Scientist: The target is a DUF6817 domain-containing protein from Xenorhabdus: MNLLSQIALSYEIDKSKIYGRHHSAHLIQTAGLLRKHGCRKEVIAAGLIHSIYDSNSIYQNNGVPITDRKNIIDITNKEIEELAYYYSLAHVLEDYNHLVSTIFPKRLIGDLADILVCDIIEQIIWCVDEKKIFTYQDAYEHLHKLSPVISYCRESIKVDYYHYLQTSLS

The starting binder is a nanobody, with each chain numbered sequentially: EVQLVESGGGLVQPGGSLRLSCAASGFTFSSYTMSWVRQAPGKGLEWIGRISTSGSTAYNPSLKSLVTISRDNSKNTLYLQMNSLRAEDTATYYCARHGAHSPYIAYWGQGTTVTVSS

Predicted starting complex, target first:
Amino acid sequence: MNLLSQIALSYEIDKSKIYGRHHSAHLIQTAGLLRKHGCRKEVIAAGLIHSIYDSNSIYQNNGVPITDRKNIIDITNKEIEELAYYYSLAHVLEDYNHLVSTIFPKRLIGDLADILVCDIIEQIIWCVDEKKIFTYQDAYEHLHKLSPVISYCRESIKVDYYHYLQTSLS
Amino acid sequence: EVQLVESGGGLVQPGGSLRLSCAASGFTFSSYTMSWVRQAPGKGLEWIGRISTSGSTAYNPSLKSLVTISRDNSKNTLYLQMNSLRAEDTATYYCARHGAHSPYIAYWGQGTTVTVSS
């Protein structure tokens, strides 16, 4: 049984479609981008579950409660869960300068930056390129906010970021 | 704390029109893309449309002719105008804010119920 199936059985996630797909499709595709860029298996797995603690997401009425982190560690491991936990703080705080300077443990910043950028790029591929729900001008509004984390990313992820950033400006 | 409070729902006859409002607080409203979504009884969520920080709109193609989204940044208020309403438009309508780093919806309100009854 894969990671998402185990979590879905316990926490009733993935009940709705937004933008013509279930949220699990986004999670799978984000993990796929991380794999394509050669990220470690722990980072890929964290990408697969990066939103599990989102309690006010329209994709899921209840996320995994923070009191249940032990269960997620048991299903995954400590490193994967820690990445998913700190990733969830990006959704709550929404301040990348503060996240990088104060909140994210220094040892994790590179891995979290890779997940953040691949998360956004995956959404651009789906919502802008495939479904045309958003424009590249809309994509710019999300891409430029990522600038505080970009220097921490793997080189191939930086290249993708600047490609999409340039496209959004043309 | 992010708060989104929808209003303006109620009973309307088929063919009628209705304008829903969403009062936003706890964040810089003008800095976020906003959406409307709905949920018919017993159904999943359906995205209606969004409006960017610059006022650019996009709509679910199946609803495009029936709806108009607007925003008033000076009043921290999002609007949904619905016309030519049908029984299948009966739903709870939610105002939603997108995440800062993602076009995905991060927060939603409690909703306002629209009933279209012949």

Colleague: All structures and binding changes here come from a model's prediction for each variant, not from measurement.

Scientist: Does p.Arg50His with p.Ala100Lys favour binding or disfavour it?

Colleague: Disfavours it heavily, the prediction says. In the parent sequence, CDR2's Arg50 lies against target Phe134 and forms a salt bridge with Asp138, while CDR3's Ala100 touches target Glu94. The variant has no reliable placement, and I can't separate the edits' effects.

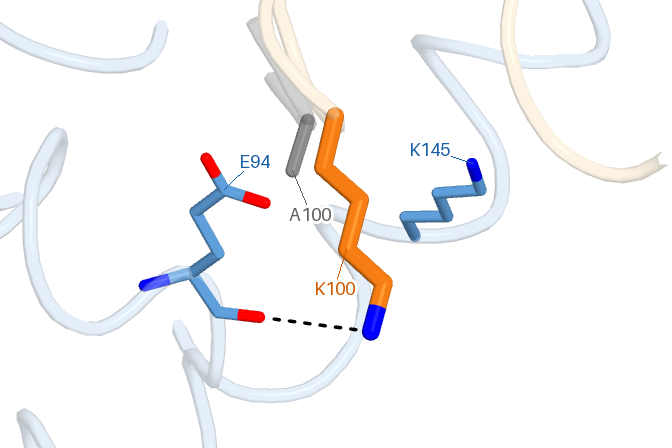
The p.Ala100Lys site near target Glu94 and Lys145, with the old side chain gray, the new orange and target residues blue. Each close-up shows one of several predicted models, with close polar atoms joined by dashes; the text goes by what most predictions agree on, which may be fewer bonds.

Scientist: Before I order p.Arg97Gly with p.Ser102Asn, do they hurt binding?

Colleague: Yes, predicted binding suffers badly. In CDR3, Arg97 pairs with target Glu94, and Ser102 hydrogen-bonds to target Gln123 and His142. Glycine cannot keep that salt bridge, but the new pose is uncertain and either edit could be responsible.

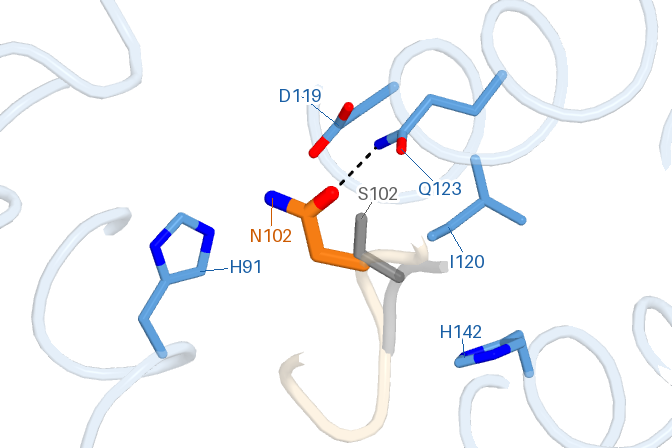
The p.Ser102Asn site with target Gln123 and His142.

Scientist: If the binder carried p.Tyr32Phe and p.Arg50Leu, would binding get stronger?

Colleague: No, it is expected to weaken sharply. CDR1's Tyr32 only grazes target Glu94, so I suspect the leucine more, though no dependable pose emerges to confirm that.

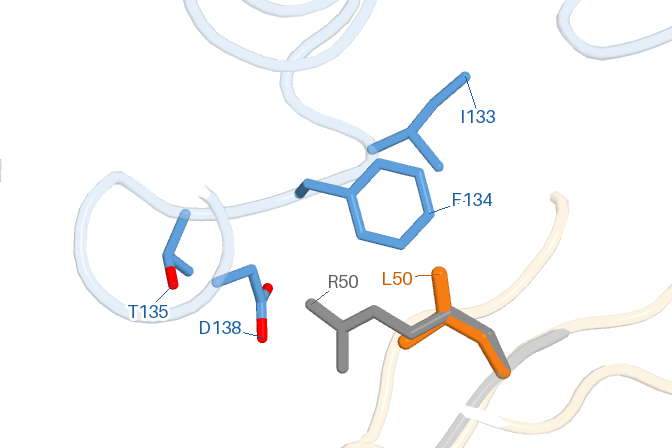
The p.Arg50Leu site, overlaid on the parent's pose, near target Phe134 and Asp138.

Scientist: Does p.Arg50Asn with p.Gly99Ala favour binding?

Colleague: It disfavours predicted binding. Asparagine lacks arginine's charge and reach toward target Asp138, and alanine adds a methyl where CDR3 skims target Glu94 and His142. Without a trustworthy pose, both remain possible causes.

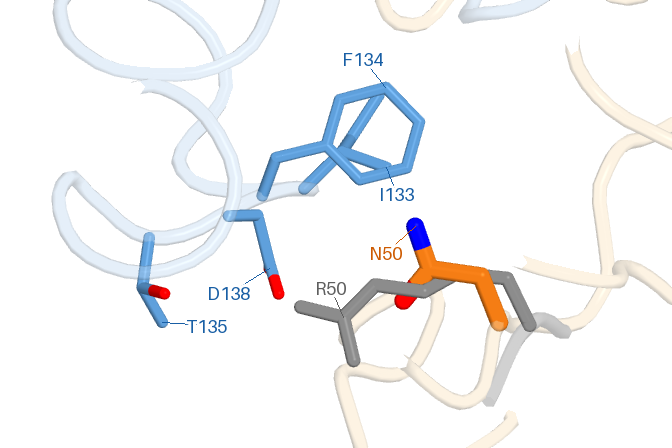
The p.Arg50Asn site with target Phe134 and Asp138.

Scientist: Does p.Arg50Leu hurt on its own?

Colleague: Yes, modelled binding suffers greatly, and the binder finds no settled position. I infer that a purely hydrophobic, branched side chain is a poor replacement beside the target's acidic Asp138.

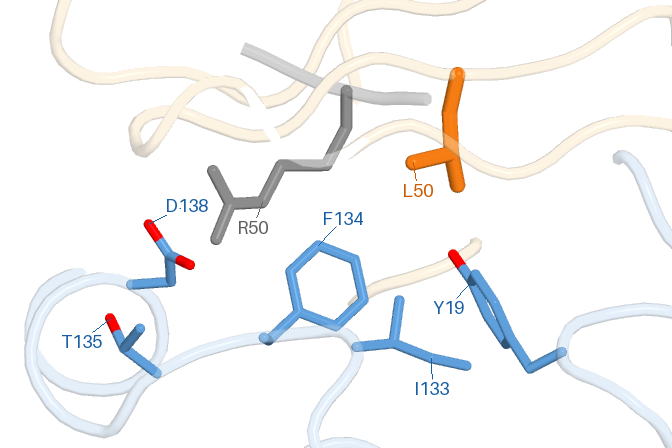
The p.Arg50Leu site with target Ile133, Phe134 and Asp138.

Scientist: Would p.His98Phe with p.Tyr104Gln strengthen binding?

Colleague: No, it is predicted to become far weaker. In CDR3, His98 rests on target Phe134, while Tyr104 nestles among target Tyr19, His26, Tyr59 and Gln123 and hydrogen-bonds to Arg21. Glutamine probably cannot fill the ring's space, but the edits are confounded and the pose unresolved.

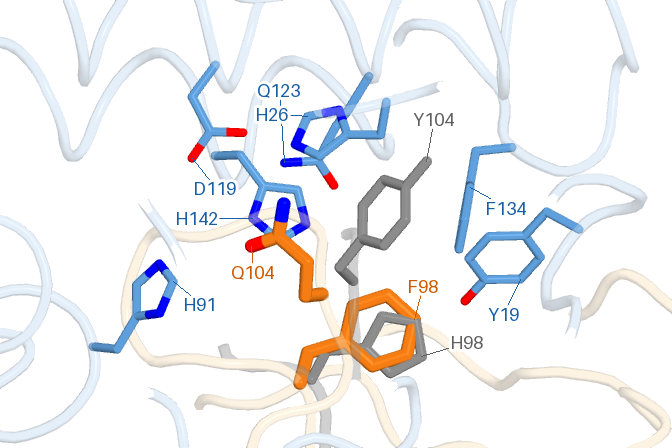
The p.Tyr104Gln and p.His98Phe sites, overlaid on the parent's pose, with target Tyr19, His26 and Phe134.

Scientist: Is p.Ala100Lys alone favourable or unfavourable?

Colleague: Very unfavourable in the prediction. Lysine might seem a natural partner for target Glu94, which the alanine touches, yet no convincing complex forms. Perhaps this part of the loop only has room for something small. This edit could account for the first round's loss by itself.

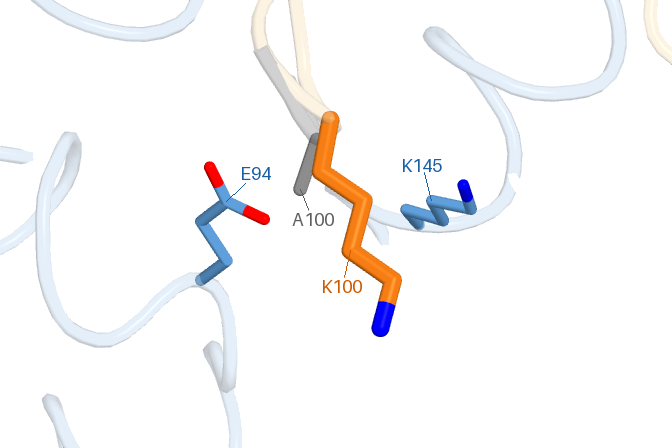
The p.Ala100Lys site with target Glu94 and Lys145.

Scientist: Before p.His101Tyr and p.Pro103Leu go on the order sheet, do they hurt?

Colleague: No, they help predicted binding, and this becomes the parent sequence. CDR3's His101 hydrogen-bonds to target His91 and Tyr96 and touches Ile120; tyrosine instead bonds to the target backbone from Glu94 to Tyr96 and leans on Lys145. Binder Leu103 keeps proline's contacts with target Tyr19, Gln123, Phe134 and His142, reaches Ile124 and Asp138, and adds a backbone hydrogen bond to Gln123. Unlike proline, leucine has a backbone NH to donate, which may help, though neither edit is isolated.

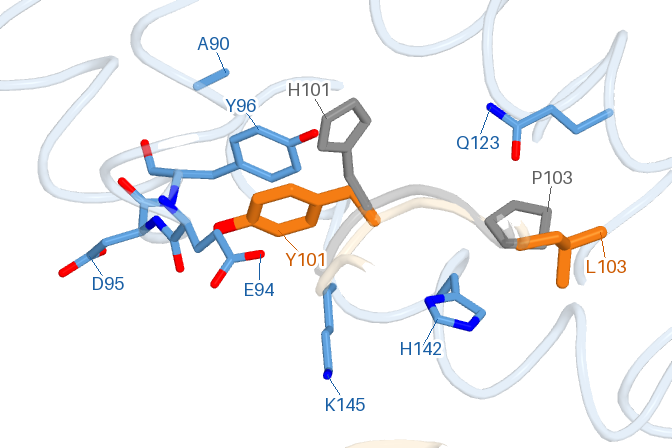
The p.His101Tyr and p.Pro103Leu sites with target Glu94, Tyr96, Gln123 and His142.

Scientist: With p.Arg50His and p.Ala58Gly, would binding get stronger?

Colleague: Yes, it is computed to strengthen, and both CDR2 edits carry forward. His50 stays against target Phe134 without the salt bridge, so that bridge is evidently dispensable here. Gly58 brushes target Ile133, where alanine has no lasting contact. Elsewhere, binder Val37, Leu45 and Thr53 gain contacts with target Ile58, Ser16 and Glu141 respectively, while Leu103 leaves target Asp138. That suggests the binder settles a little differently.

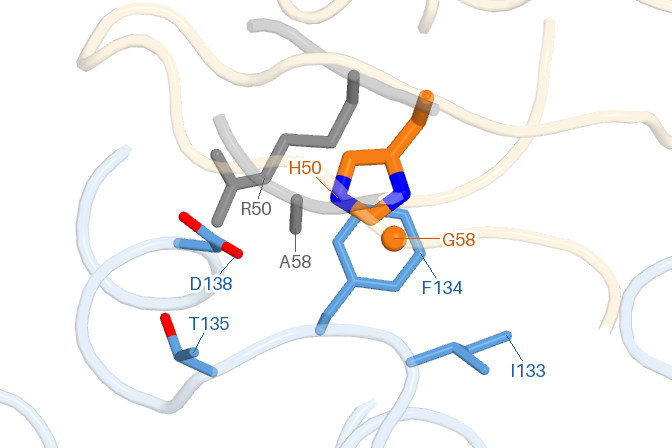
The p.Arg50His and p.Ala58Gly sites with target Ile133, Phe134 and Asp138.

Scientist: Does p.His50Trp favour binding or disfavour it?

Colleague: Strongly disfavours it, as modelled. Tryptophan keeps target Phe134, adds Ile133 and Asp138, and hydrogen-bonds to Ile133's backbone. But binder Thr33 and Thr53 lose contacts with target Glu141, and Leu45 loses its bond to target Ser16. The bulkier ring seems to gain local contact by displacing other parts of the interface.

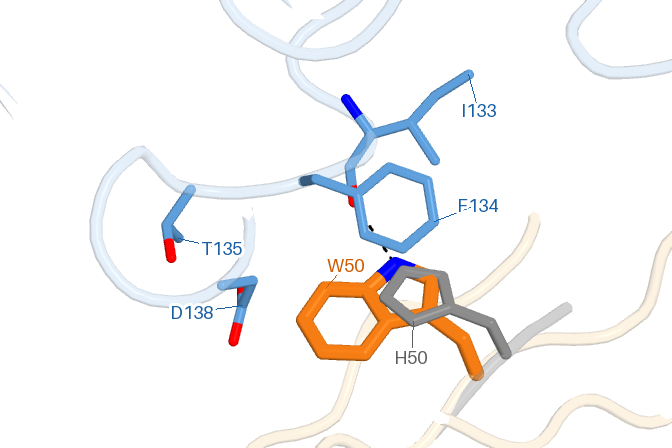
The p.His50Trp site with target Ile133, Phe134 and Asp138.

Scientist: Would I hurt binding by ordering p.Thr53His with p.Leu103Ile?

Colleague: Yes, predicted binding suffers. CDR2's His53 holds target Glu141 much as threonine does. Binder Ile103 trades packing against target Cys127 for Tyr19, Tyr101 loses its bond to target Asp95, and Tyr104 gains one to target Gln123. Branching nearer the backbone may fit less well, but these contacts don't clearly explain the loss.

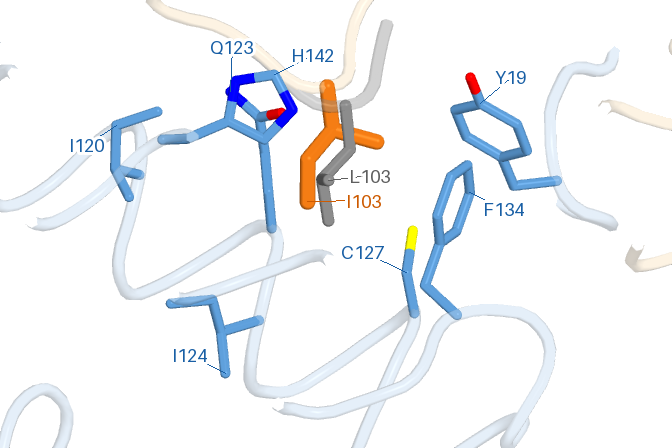
The p.Leu103Ile site with target Tyr19, Gln123 and Cys127.

Scientist: If the binder carried p.Ile105Pro, would it bind more tightly?

Colleague: Yes, that is the prediction, and proline joins the parent sequence. This CDR3 position still touches target Ile58 but loses a backbone hydrogen bond to Tyr59, so contacts don't explain the gain. Proline may steady the loop in a useful shape.

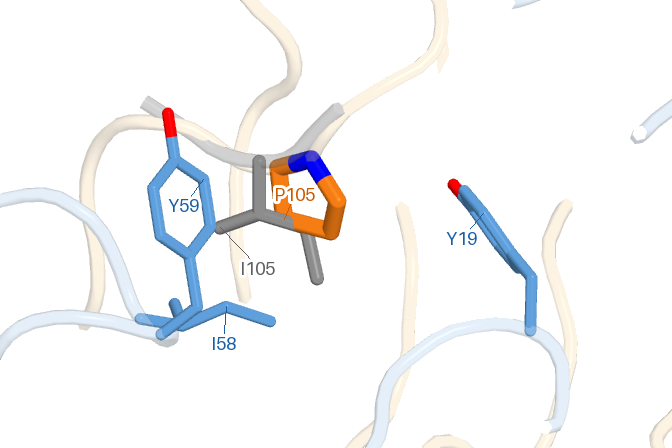
The p.Ile105Pro site with target Tyr19, Ile58 and Tyr59.

Scientist: Do p.Tyr101Asp and p.Ser102Trp favour binding or disfavour it?

Colleague: They disfavour computed binding severely. Binder Asp101 gives up tyrosine's bonds to the target backbone and sits against His91, near the target's Asp54 and Asp119, where repulsion is likely. Binder Trp102 replaces serine's hydrogen bonds with bulk against target Gln123, Ile124 and His142, while neighbouring Leu103 loses the latter two. Either edit could be costly.

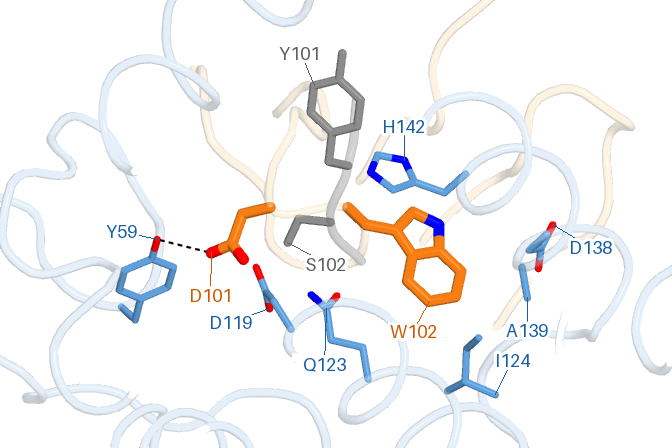
The p.Tyr101Asp and p.Ser102Trp sites, with the old binder overlaid on the new pose, near target Asp119, Gln123 and His142.

Scientist: Before I order p.Gly58Arg with p.Tyr104Asp, is there any harm?

Colleague: Yes, expected binding falls steeply. Binder Arg58 settles against target Ile133, but Asp104, despite bonding to target Tyr59 and Gln123, loses the ring's packing and its bond to target Arg21. As in the round with glutamine there, removing the aromatic ring looks damaging, though again another edit accompanies it.

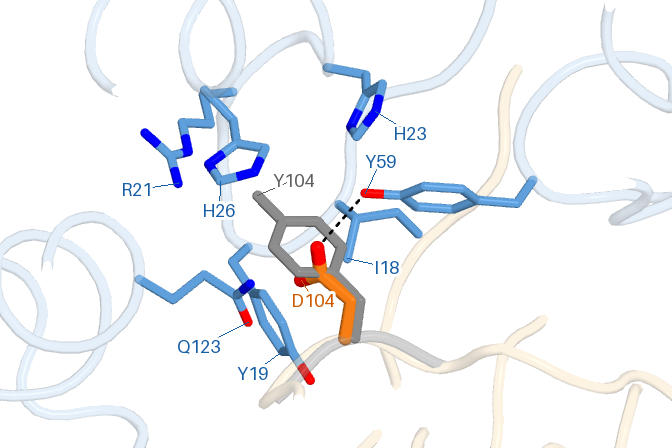
The p.Tyr104Asp site with target Tyr19, Arg21, His26 and Tyr59.

Scientist: Would p.Tyr101His with p.Pro105Phe make binding stronger?

Colleague: Yes, predicted binding improves, giving a new parent sequence. The restored His101 lies among target His91, Tyr96, Leu116 and Leu146, hydrogen-bonding to Tyr96. Binder Phe105 exchanges target Ile58 for Ile18, Tyr19 and Tyr59, plausible company for a nonpolar ring. Binder Leu45 also gains a backbone bond with target Lys17, and His50 bonds to target Asp138, although Leu103 loses target Ile124. The credit belongs to the pair.

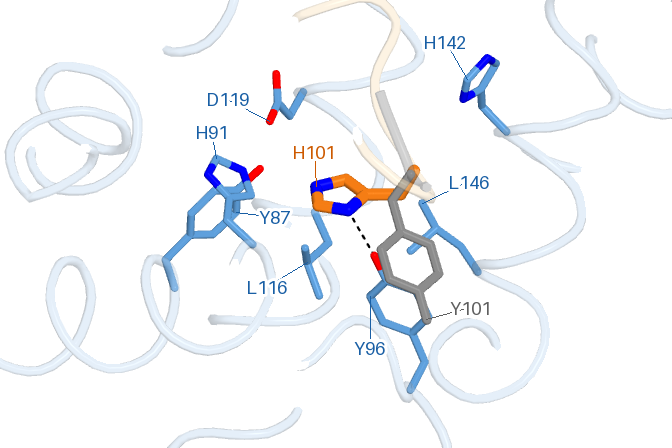
The p.Tyr101His site with target His91, Tyr96, Leu116 and Leu146.

Scientist: Are p.Ser52Met and p.Thr53Tyr favourable or unfavourable?

Colleague: Unfavourable, by the prediction. In CDR2, Met52 spreads over target Phe134, Asp138 and Glu141, where serine makes little contact, and Tyr53 retains target Glu141. However, Thr53's backbone bond disappears, as do bonds from binder Thr33 to target Glu141 and binder His50 to target Asp138. Binder His101 also leaves target His91. Larger side chains may disrupt this polar network.

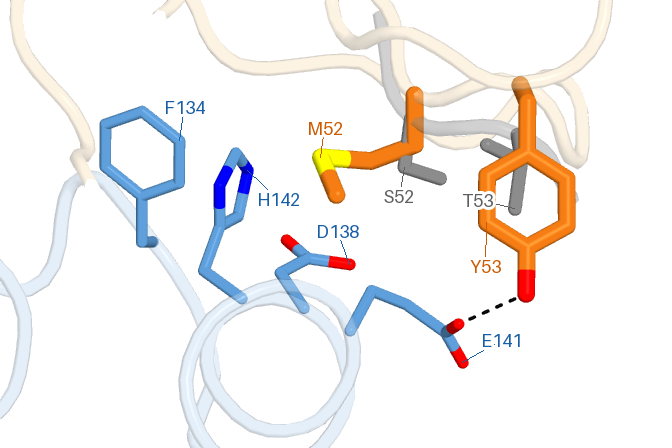
The p.Ser52Met and p.Thr53Tyr sites with target Phe134, Asp138 and Glu141.

Scientist: Before I put p.Phe105Tyr on the order sheet, does it hurt?

Colleague: Yes, modelled binding suffers greatly. The ring keeps target Ile18 but loses Tyr19 and Tyr59. In the framework, Leu45 loses its bond with target Lys17, and Trp47 parts from target Ile18. The added hydroxyl probably lacks room or a partner, shifting the ring and its neighbours.

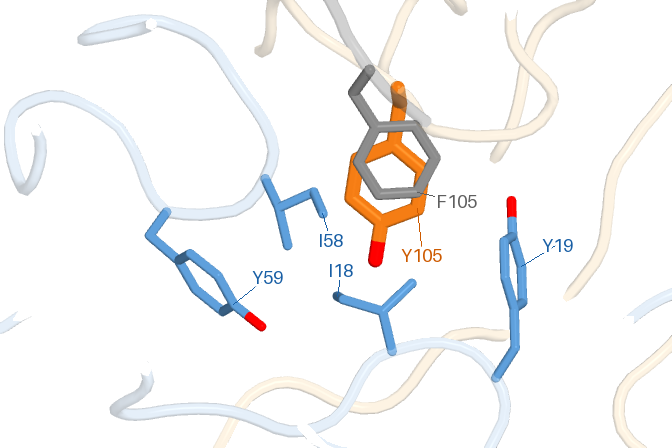
The p.Phe105Tyr site with target Ile18, Tyr19 and Tyr59.

Scientist: If the binder carried p.Gly99Pro and p.Leu103Lys, would binding strengthen?

Colleague: No, it is predicted to weaken drastically, leaving the pose undetermined. Proline could distort the backbone through which Gly99 bonds to target His142, and lysine would put a charge where Leu103 meets target Cys127 and Phe134. I can't tell which matters more.

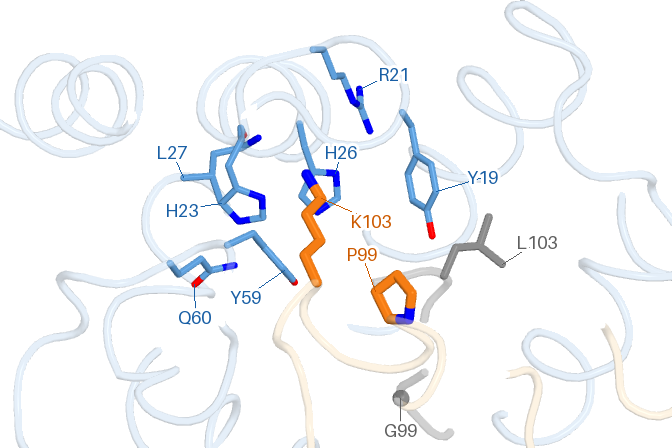
The p.Leu103Lys and p.Gly99Pro sites, overlaid on the parent's pose, with target Tyr19, Arg21, His26 and Tyr59.

Scientist: Which design comes out best overall?

Colleague: The one carrying p.Arg50His, p.Ala58Gly, p.Pro103Leu and p.Ile105Phe, with His101 restored. Its interface is confidently modelled, and its predicted binding is far better than the starting binder's: EVQLVESGGGLVQPGGSLRLSCAASGFTFSSYTMSWVRQAPGKGLEWIGHISTSGSTGYNPSLKSLVTISRDNSKNTLYLQMNSLRAEDTATYYCARHGAHSLYFAYWGQGTTVTVSS

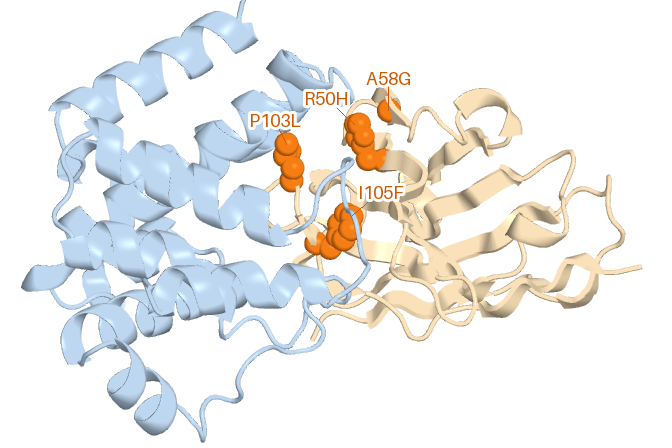
The whole final complex, with the target pale blue, the binder pale orange and side chains that differ from the start as orange spheres.

Scientist: So what does this target want from a binder?

Colleague: The predictions favour a CDR3 with a hydrophobic, aromatic stretch: Leu103 against target Cys127 and Phe134, Tyr104 among target Tyr19, His26 and Tyr59, and Phe105 against target Ile18, Tyr19 and Tyr59. Ahead of it, they favour keeping Gly99, Ala100 and Ser102 small, a ring at 101 beside target Tyr96, and Arg97 paired with target Glu94, though several of these preferences rest on paired edits.

Around that loop, they favour modest polar side chains, with binder Thr33, His50, Thr53 and Ser56 hydrogen-bonding to the target's Asp138 and Glu141 patch. Framework Val37, Leu45 and Trp108 cover target Ile58, and Trp47 meets target Ile18, Tyr19 and Ile133.

They argue most directly against leucine or tryptophan at binder position 50, lysine at 100 and tyrosine at 105, and less certainly against charges at 101, 103 and 104. Extra contact at one residue is a poor bargain in these models when it costs hydrogen bonds elsewhere.